The target was a TonB C-terminal domain-containing protein from Marinobacter lutaoensis.

Target sequence: MSYHDQLALRIAEVMARQPLPGVRQLKEVRRIRLELYLMANGTLTRARVMTSSGIESMDSAAYRAALAASPYPEPPGGKKGKGGEERFEVDVEVTPRSATGVRG

Starting nanobody, numbered sequentially along the chain: QVQLVESGGGLVQPGGSLRLSCVDSRSISGVDFMNWYRQAPGKERELVAALPRDGSTGYADSVKGRFTISRDNAKNTVYLQMRDLKPEDTAVYYCNLQNISDGGKDPWGQGTQVTVSS

Predicted complex (target, then binder):
């Protein structure tokens, strides 16, 4: 499993434990793209919604899940963290009929 | 307009201590990320300490055990307590506070100069 997939999985696991009001009314797949900055030990230092799903409550849920998922698995490579943190982009998908349909 | 003000820097001898402060016009109780960075002349800005609301604190290896980040919500202030200062800690120190609504912009303050010299 790639490191990127591990990040997406961590966020998906946290989101699965939370009720998502409005997800049952979804008619199509929604995507949220998050920007995450991680220290070498997996501590989340910054996060933002890069691309909105178009639904504010869903965006907020993905963002909060990313905060709660810290610390993440340690980033591979051992060299990154120019300036002490490394940037990642993660796609979170929410599918119709699923409160936990998150994909990386 | 929201503004960050860093203070507490100065000239100190090796082995000395300083406490940096970061004050924001907004309430810090709603802030998700409270970080300190530093930039020495000719070097990249680097993360020194991180205090995420929902996670554990993080420190750069070079300062671990010597620096402590903390917050005082009543005073609307984030602190960086620096102990056992070394010449390599000489830099301008910047505070950065973010929540979900601050995405996309990167307002850095003027910073506060720390100089460690015998």
């Amino acid at each position: 499993m790639s490191y990127h997939d591990q990040l997406a999985l961590r966020i998906a696991e946290v989101m699965a434990r939370q009720p998502l009001p409005g997800v049952r009314q979804l008619k199509e797949v929604r995507r949220i793209r998050l920007e995450l900055y991680l220290m070498a030990n997996g501590t989340l230092t910054r996060a933002r919604v890069m691309t909105s799903s178009g639904i504010e409550s869903m965006d907020s849920a993905a963002y909060r899940a990313a905060l709660a998922a810290s610390p993440y698995p340690e980033p591979p490579g051992g060299k990154k963290g120019k300036g002490g943190e490394e940037r990642f982009e993660v796609d979170v998908e929410v599918t119709p009929r699923s409160a936990t349909g998150v994909r990386g | 307009q929201v503004q960050l003000v860093e203070s507490g820097g100065g000239l100190v001898q090796p082995g000395g201590s300083l406490r940096l402060s970061c004050v924001d016009s907004r309430s810090i109780s709603g802030v998700d990320f409270m970080n300190w960075y530093r930039q020495a002349p000719g070097k990249e800005r680097e993360l020194v300490a991180a205090l995420p609301r929902d996670g554990s604190t993080g420190y750069a290896d070079s300062v671990k055990g010597r620096f402590t980040i903390s917050r005082d919500n009543a005073k609307n202030t984030v602190y960086l307590q620096m102990r056992d200062l070394k010449p390599e800690d000489t830099a301008v120190y910047y505070c950065n506070l973010q929540n979900i609504s601050d995405g996309g912009k990167d307002p850095w303050g003027q910073g506060t100069q720390v100089t460690v010299s015998s």

Nothing was tested at the bench, and all structures and effects on binding are model predictions.

## Variant 1

In the G58N+Q98E variant, predicted recognition of the target was far poorer than in the starting template. Binder G58 (CDR2) had grazed target M39 and T43, and Q98 (CDR3) had grazed target R46. The variant had no reliable pose, leaving the cause unclear.

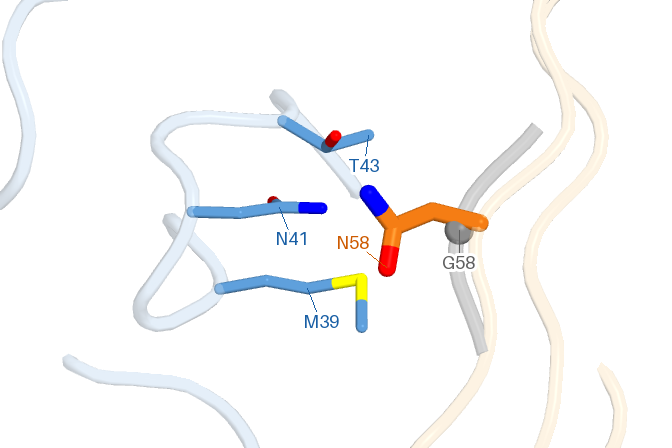
G58N overlaid on the earlier pose near target M39, N41 and T43, with the old side chain gray, the new one orange and target residues blue. Each close-up shows one of several predicted models, with close polar atoms joined by dashes; the text counts only contacts that most of the models share.

## Variant 2

For Q98D+N99M+I100M in CDR3, the computed consequence for complex formation was a loss. The pose shifted, and M100 added packing on target D59 and S60 to the isoleucine's contacts with Y63. D98 and M99 remained peripheral. Broader contact alone was evidently insufficient.

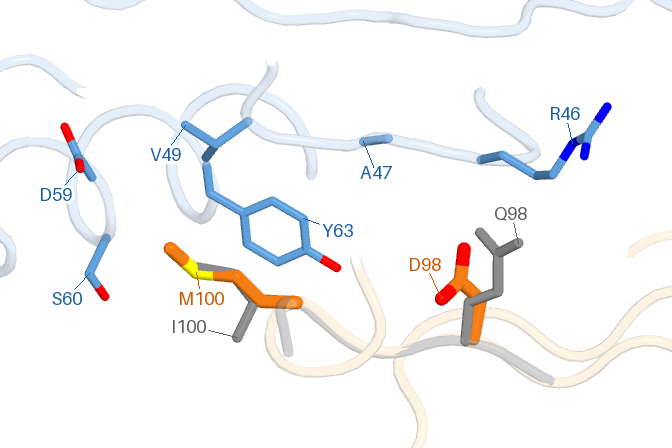
I100M and Q98D near target R46, A47, D59, S60 and Y63.

## Variant 3

Where Y59W was made, predicted affinity was roughly preserved, and the template stayed unchanged. This CDR2 residue traded a faint contact with target M39 for faint ones with L67 and A68, suggesting that neither aromatic ring contributed much.

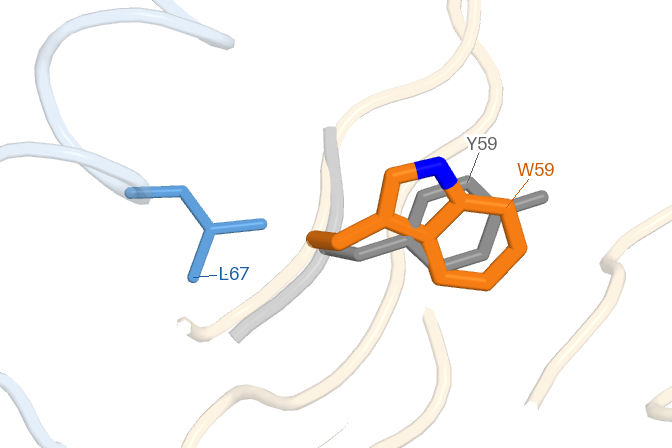
Y59W near target L67, with the old binder overlaid on the new pose.

## Variant 4

In the D54E variant, modelled recognition improved, and it became the template. The swap lengthened an acidic CDR2 side chain, but neither version touched the target steadily, so the contacts did not explain the gain.

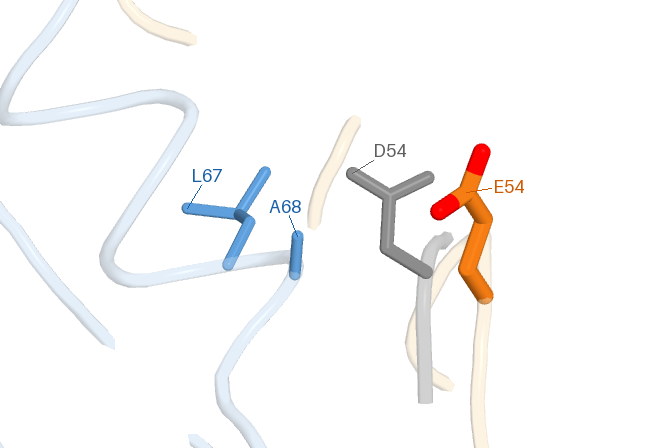
D54E with target L67 and A68.

## Variant 5

F33Y+N96R+I100E brought a predicted loss in complex formation. Binder F33 (CDR1) had packed against target residues 44–47 and L67. Tyrosine added hydrogen bonds to target Y63 and the A47 backbone but lost L44. In CDR3, E100 lost the isoleucine's S60 packing and backbone hydrogen bond to Y63, while position 96 stayed out of contact. No swap could be singled out.

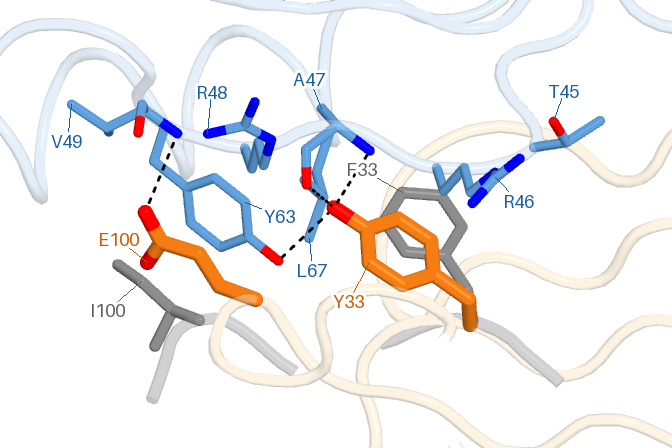
F33Y and I100E near target T45, R46, A47, Y63 and L67.

## Variant 6

With S56T+G58D+I100L, expected affinity fell steeply, and no credible pose emerged. Binder S56 and G58 had only brushed target T43 and M39, respectively, whereas I100 had packed on S60 and Y63. As in variant 1, position 58 had received a small, strongly polar group, a possible mismatch beside methionine, though the accompanying swaps left this uncertain.

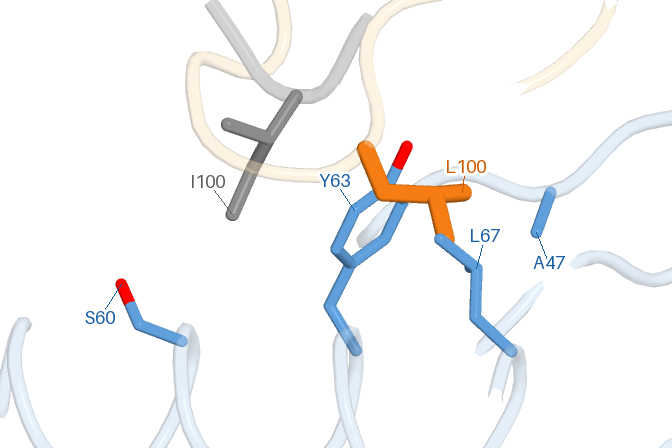
I100L overlaid on the earlier pose near target S60, Y63 and L67.

## Variant 7

In the Q98F+I100E variant, predicted recognition surpassed the template's, and both swaps were carried forward. Where glutamine had only skimmed the target, F98 packed on R46, whose long, flat-ended side chain suits an aromatic partner. E100 kept the isoleucine's contacts, adding a hydrogen bond to target S60, packing on V49 and a backbone-to-backbone hydrogen bond with that strand residue. These additions had been absent in variant 5, so the glutamate's usefulness apparently depended on its neighbours.

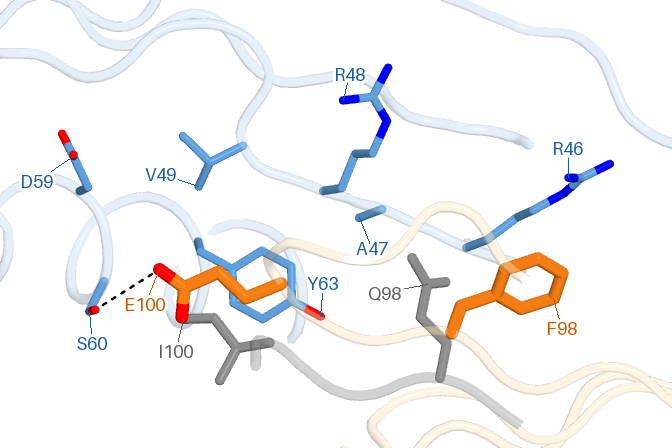
I100E and Q98F near target R46, V49, S60 and Y63.

## Variant 8

For F33Q, the modelled effect on complex formation was a loss. Glutamine hydrogen-bonded to the target T45 backbone but packed on T45 alone. Binder Y37 also lost target E85, and E100 lost its backbone bond to V49. A flexible polar side chain seemed a poor substitute for a broad hydrophobic ring.

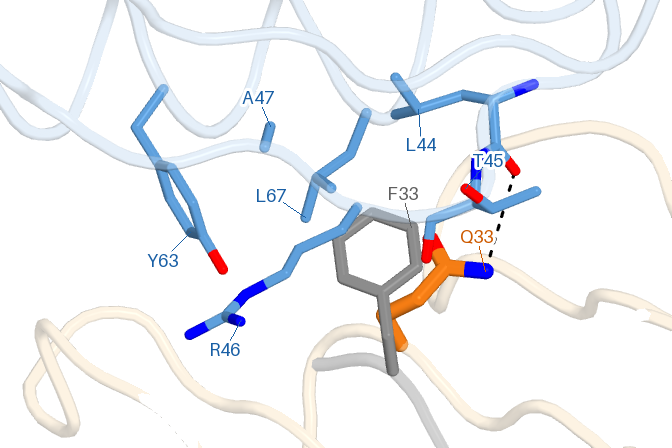
F33Q near target L44, T45, R46, A47 and L67.

## Variant 9

Where P52K+K105E was made, computed affinity held about level, and neither swap was kept. Neither original residue had steady target contact. K52 (CDR2) now hydrogen-bonded to target S70, and E105 (CDR3) grazed R46, but binder E100 lost hold of V49. Gains and losses may have cancelled.

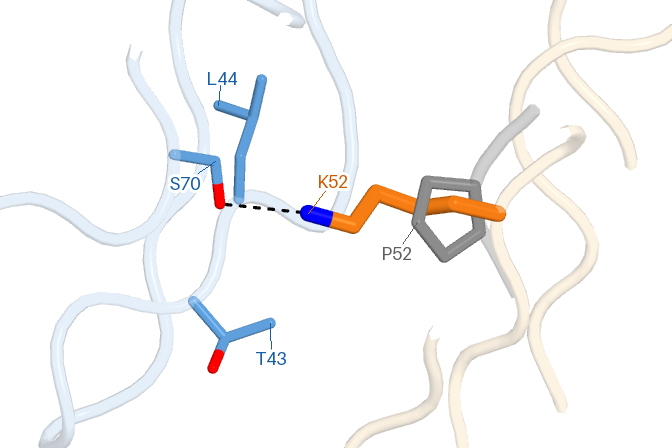
P52K near target T43, L44 and S70.

## Variant 10

In the E100Q variant, predicted recognition roughly equalled that of the template, which was retained. Glutamine lost packing on target S60 but kept the hydrogen bonds to V49, S60 and Y63. This implied that shape and hydrogen bonding mattered more here than negative charge.

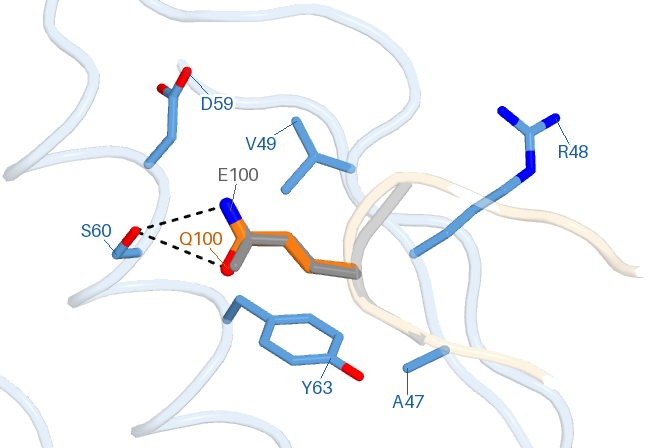
E100Q near target V49, S60 and Y63.

## Variant 11

T57W in CDR2 caused a large predicted loss in complex formation. Like threonine, tryptophan merely brushed target T43. Elsewhere, binder D106 gained a salt bridge to target R46 and E100 packed on R48, but E100 lost its hydrogen bonds to V49 and S60, and framework E46 lost target G83. The bulky ring may have disturbed the binder's overall seating.

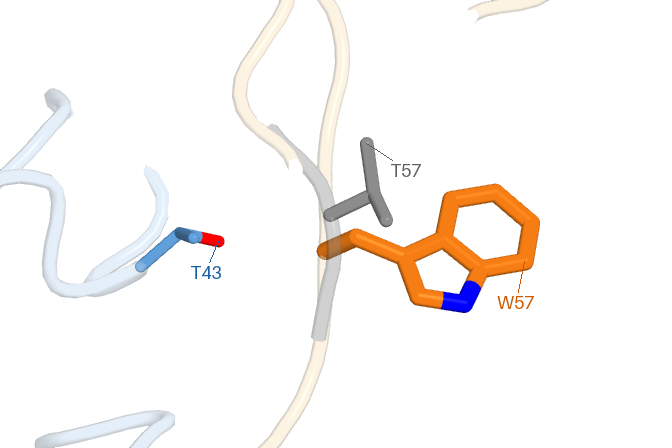
T57W beside target T43.

## Variant 12

With P52K+G58T+N99G, expected affinity climbed, giving a new template. K52 hydrogen-bonded to both target S70 and the L44 backbone. T58 packed on target M39 and T43, which glycine had only grazed, while position 99 remained peripheral. Threonine's methyl group plausibly suited this patch better than asparagine or aspartate. P52K had brought no net gain in variant 9, and the credit here could not be divided.

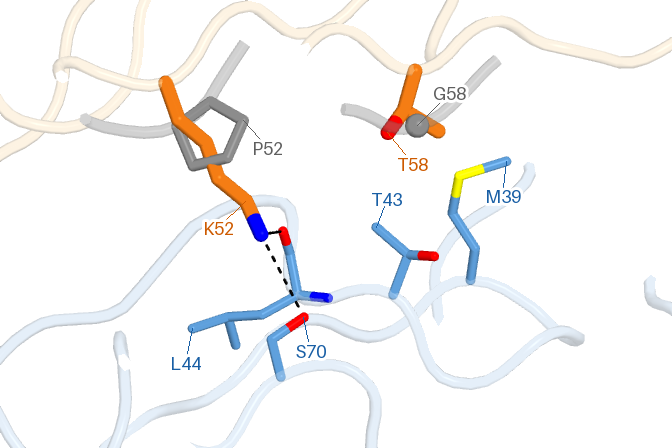
G58T and P52K near target M39, T43, L44 and S70.

## Variant 13

In the F33I variant, modelled recognition was far poorer than in the template. Isoleucine still packed on target L44, T45 and L67 but missed R46 and A47. Binder A50 lost target T45, and K52 and E100 lost their bonds to the L44 and V49 backbones, although E100 gained a salt bridge to target R64. Hydrophobicity without the ring's reach appeared inadequate.

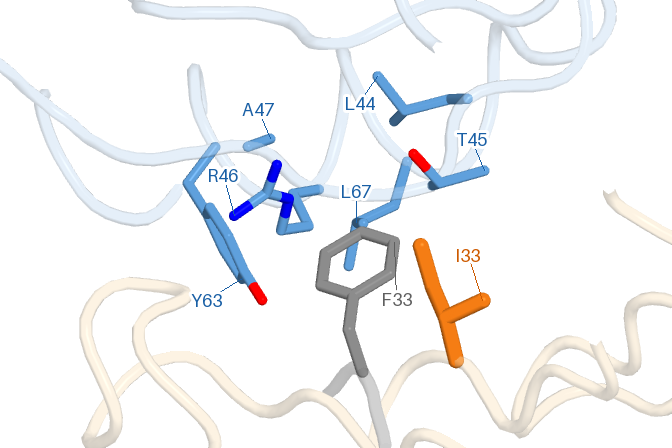
F33I near target L44, T45, R46, A47 and L67.

## Variant 14

For A50G+Y59V+G103L, the predicted result was a loss in complex formation. L103 (CDR3) gained packing on target V49, S60 and Y63, but the CDR2 swaps removed packing on target T45 and a faint contact with M39. Binder F98 moved from target R46 to R48, T58 traded T43 for T45, and L47 lost M39. The new packing perhaps failed to repay this rearrangement.

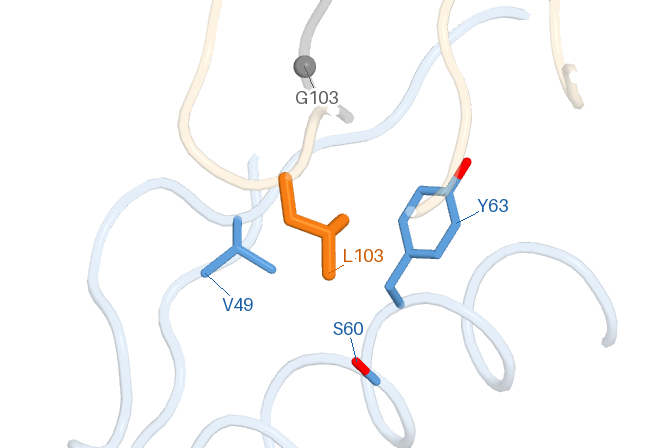
G103L near target V49, S60 and Y63, with the old binder overlaid on the new pose.

## Variant 15

Where F33P was made, computed affinity dropped sharply, with no dependable pose. Proline removed the aromatic ring spanning target residues 44–47 and L67, and its constrained backbone may also have distorted CDR1.

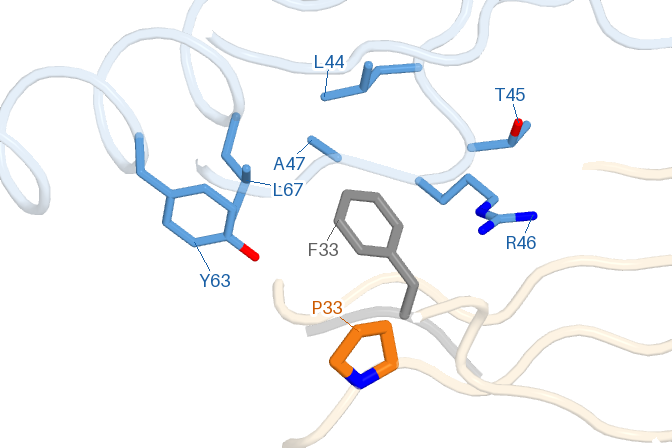
F33P overlaid on the earlier pose near target L44, T45, R46, A47 and L67.

## Variant 16

In the D32S+F98Y+E100H variant, predicted recognition was far below the template's. Binder D32 (CDR1) had hydrogen-bonded to target Y63 and packed on Y63 and L67, F98 had rested on R46, and E100 had engaged V49, S60 and Y63. With all three altered and no trustworthy pose, the damage could not be apportioned.

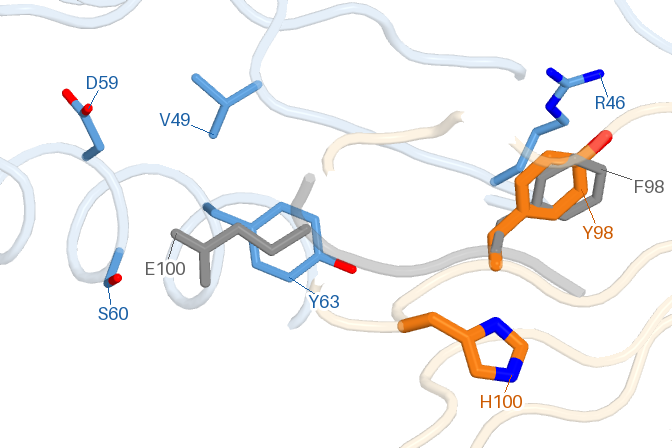
E100H and F98Y overlaid on the earlier pose near target R46, V49, S60 and Y63.

## What the predictions favored

The best design was variant 12, carrying P52K+D54E+G58T+Q98F+N99G+I100E. It was predicted to bind far better than the starting nanobody, through a confidently modelled interface.

Its sequence: QVQLVESGGGLVQPGGSLRLSCVDSRSISGVDFMNWYRQAPGKERELVAALKREGSTTYADSVKGRFTISRDNAKNTVYLQMRDLKPEDTAVYYCNLFGESDGGKDPWGQGTQVTVSS

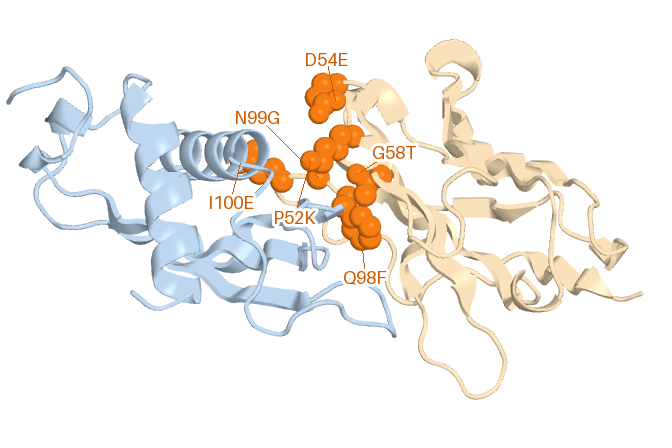
The whole complex, with the target pale blue, the binder pale orange and the changed side chains as orange spheres.

The predictions favored phenylalanine at binder position 33, bridging the target's T45–A47 strand and helical L67. Around it, binder D32 hydrogen-bonded to target Y63, N35 bonded to the T45 backbone, and A50 packed on T45. Framework Y37, E44, E46 and L47 met the target's K82–E85 loop.

In CDR3, they favored phenylalanine at 98 against target R46, together with glutamate or glutamine at 100 to hydrogen-bond with target V49, S60 and Y63. In CDR2, lysine at 52 reaching target L44 and S70 and threonine at 58 against M39 and T43 were favored in combination with G99. Glutamate at 54 helped for no visible reason.

They disfavored replacing F33, placing tryptophan at 57 and, less certainly, putting asparagine or aspartate at 58. New salt bridges or extra packing did not rescue variants that gave up established contacts.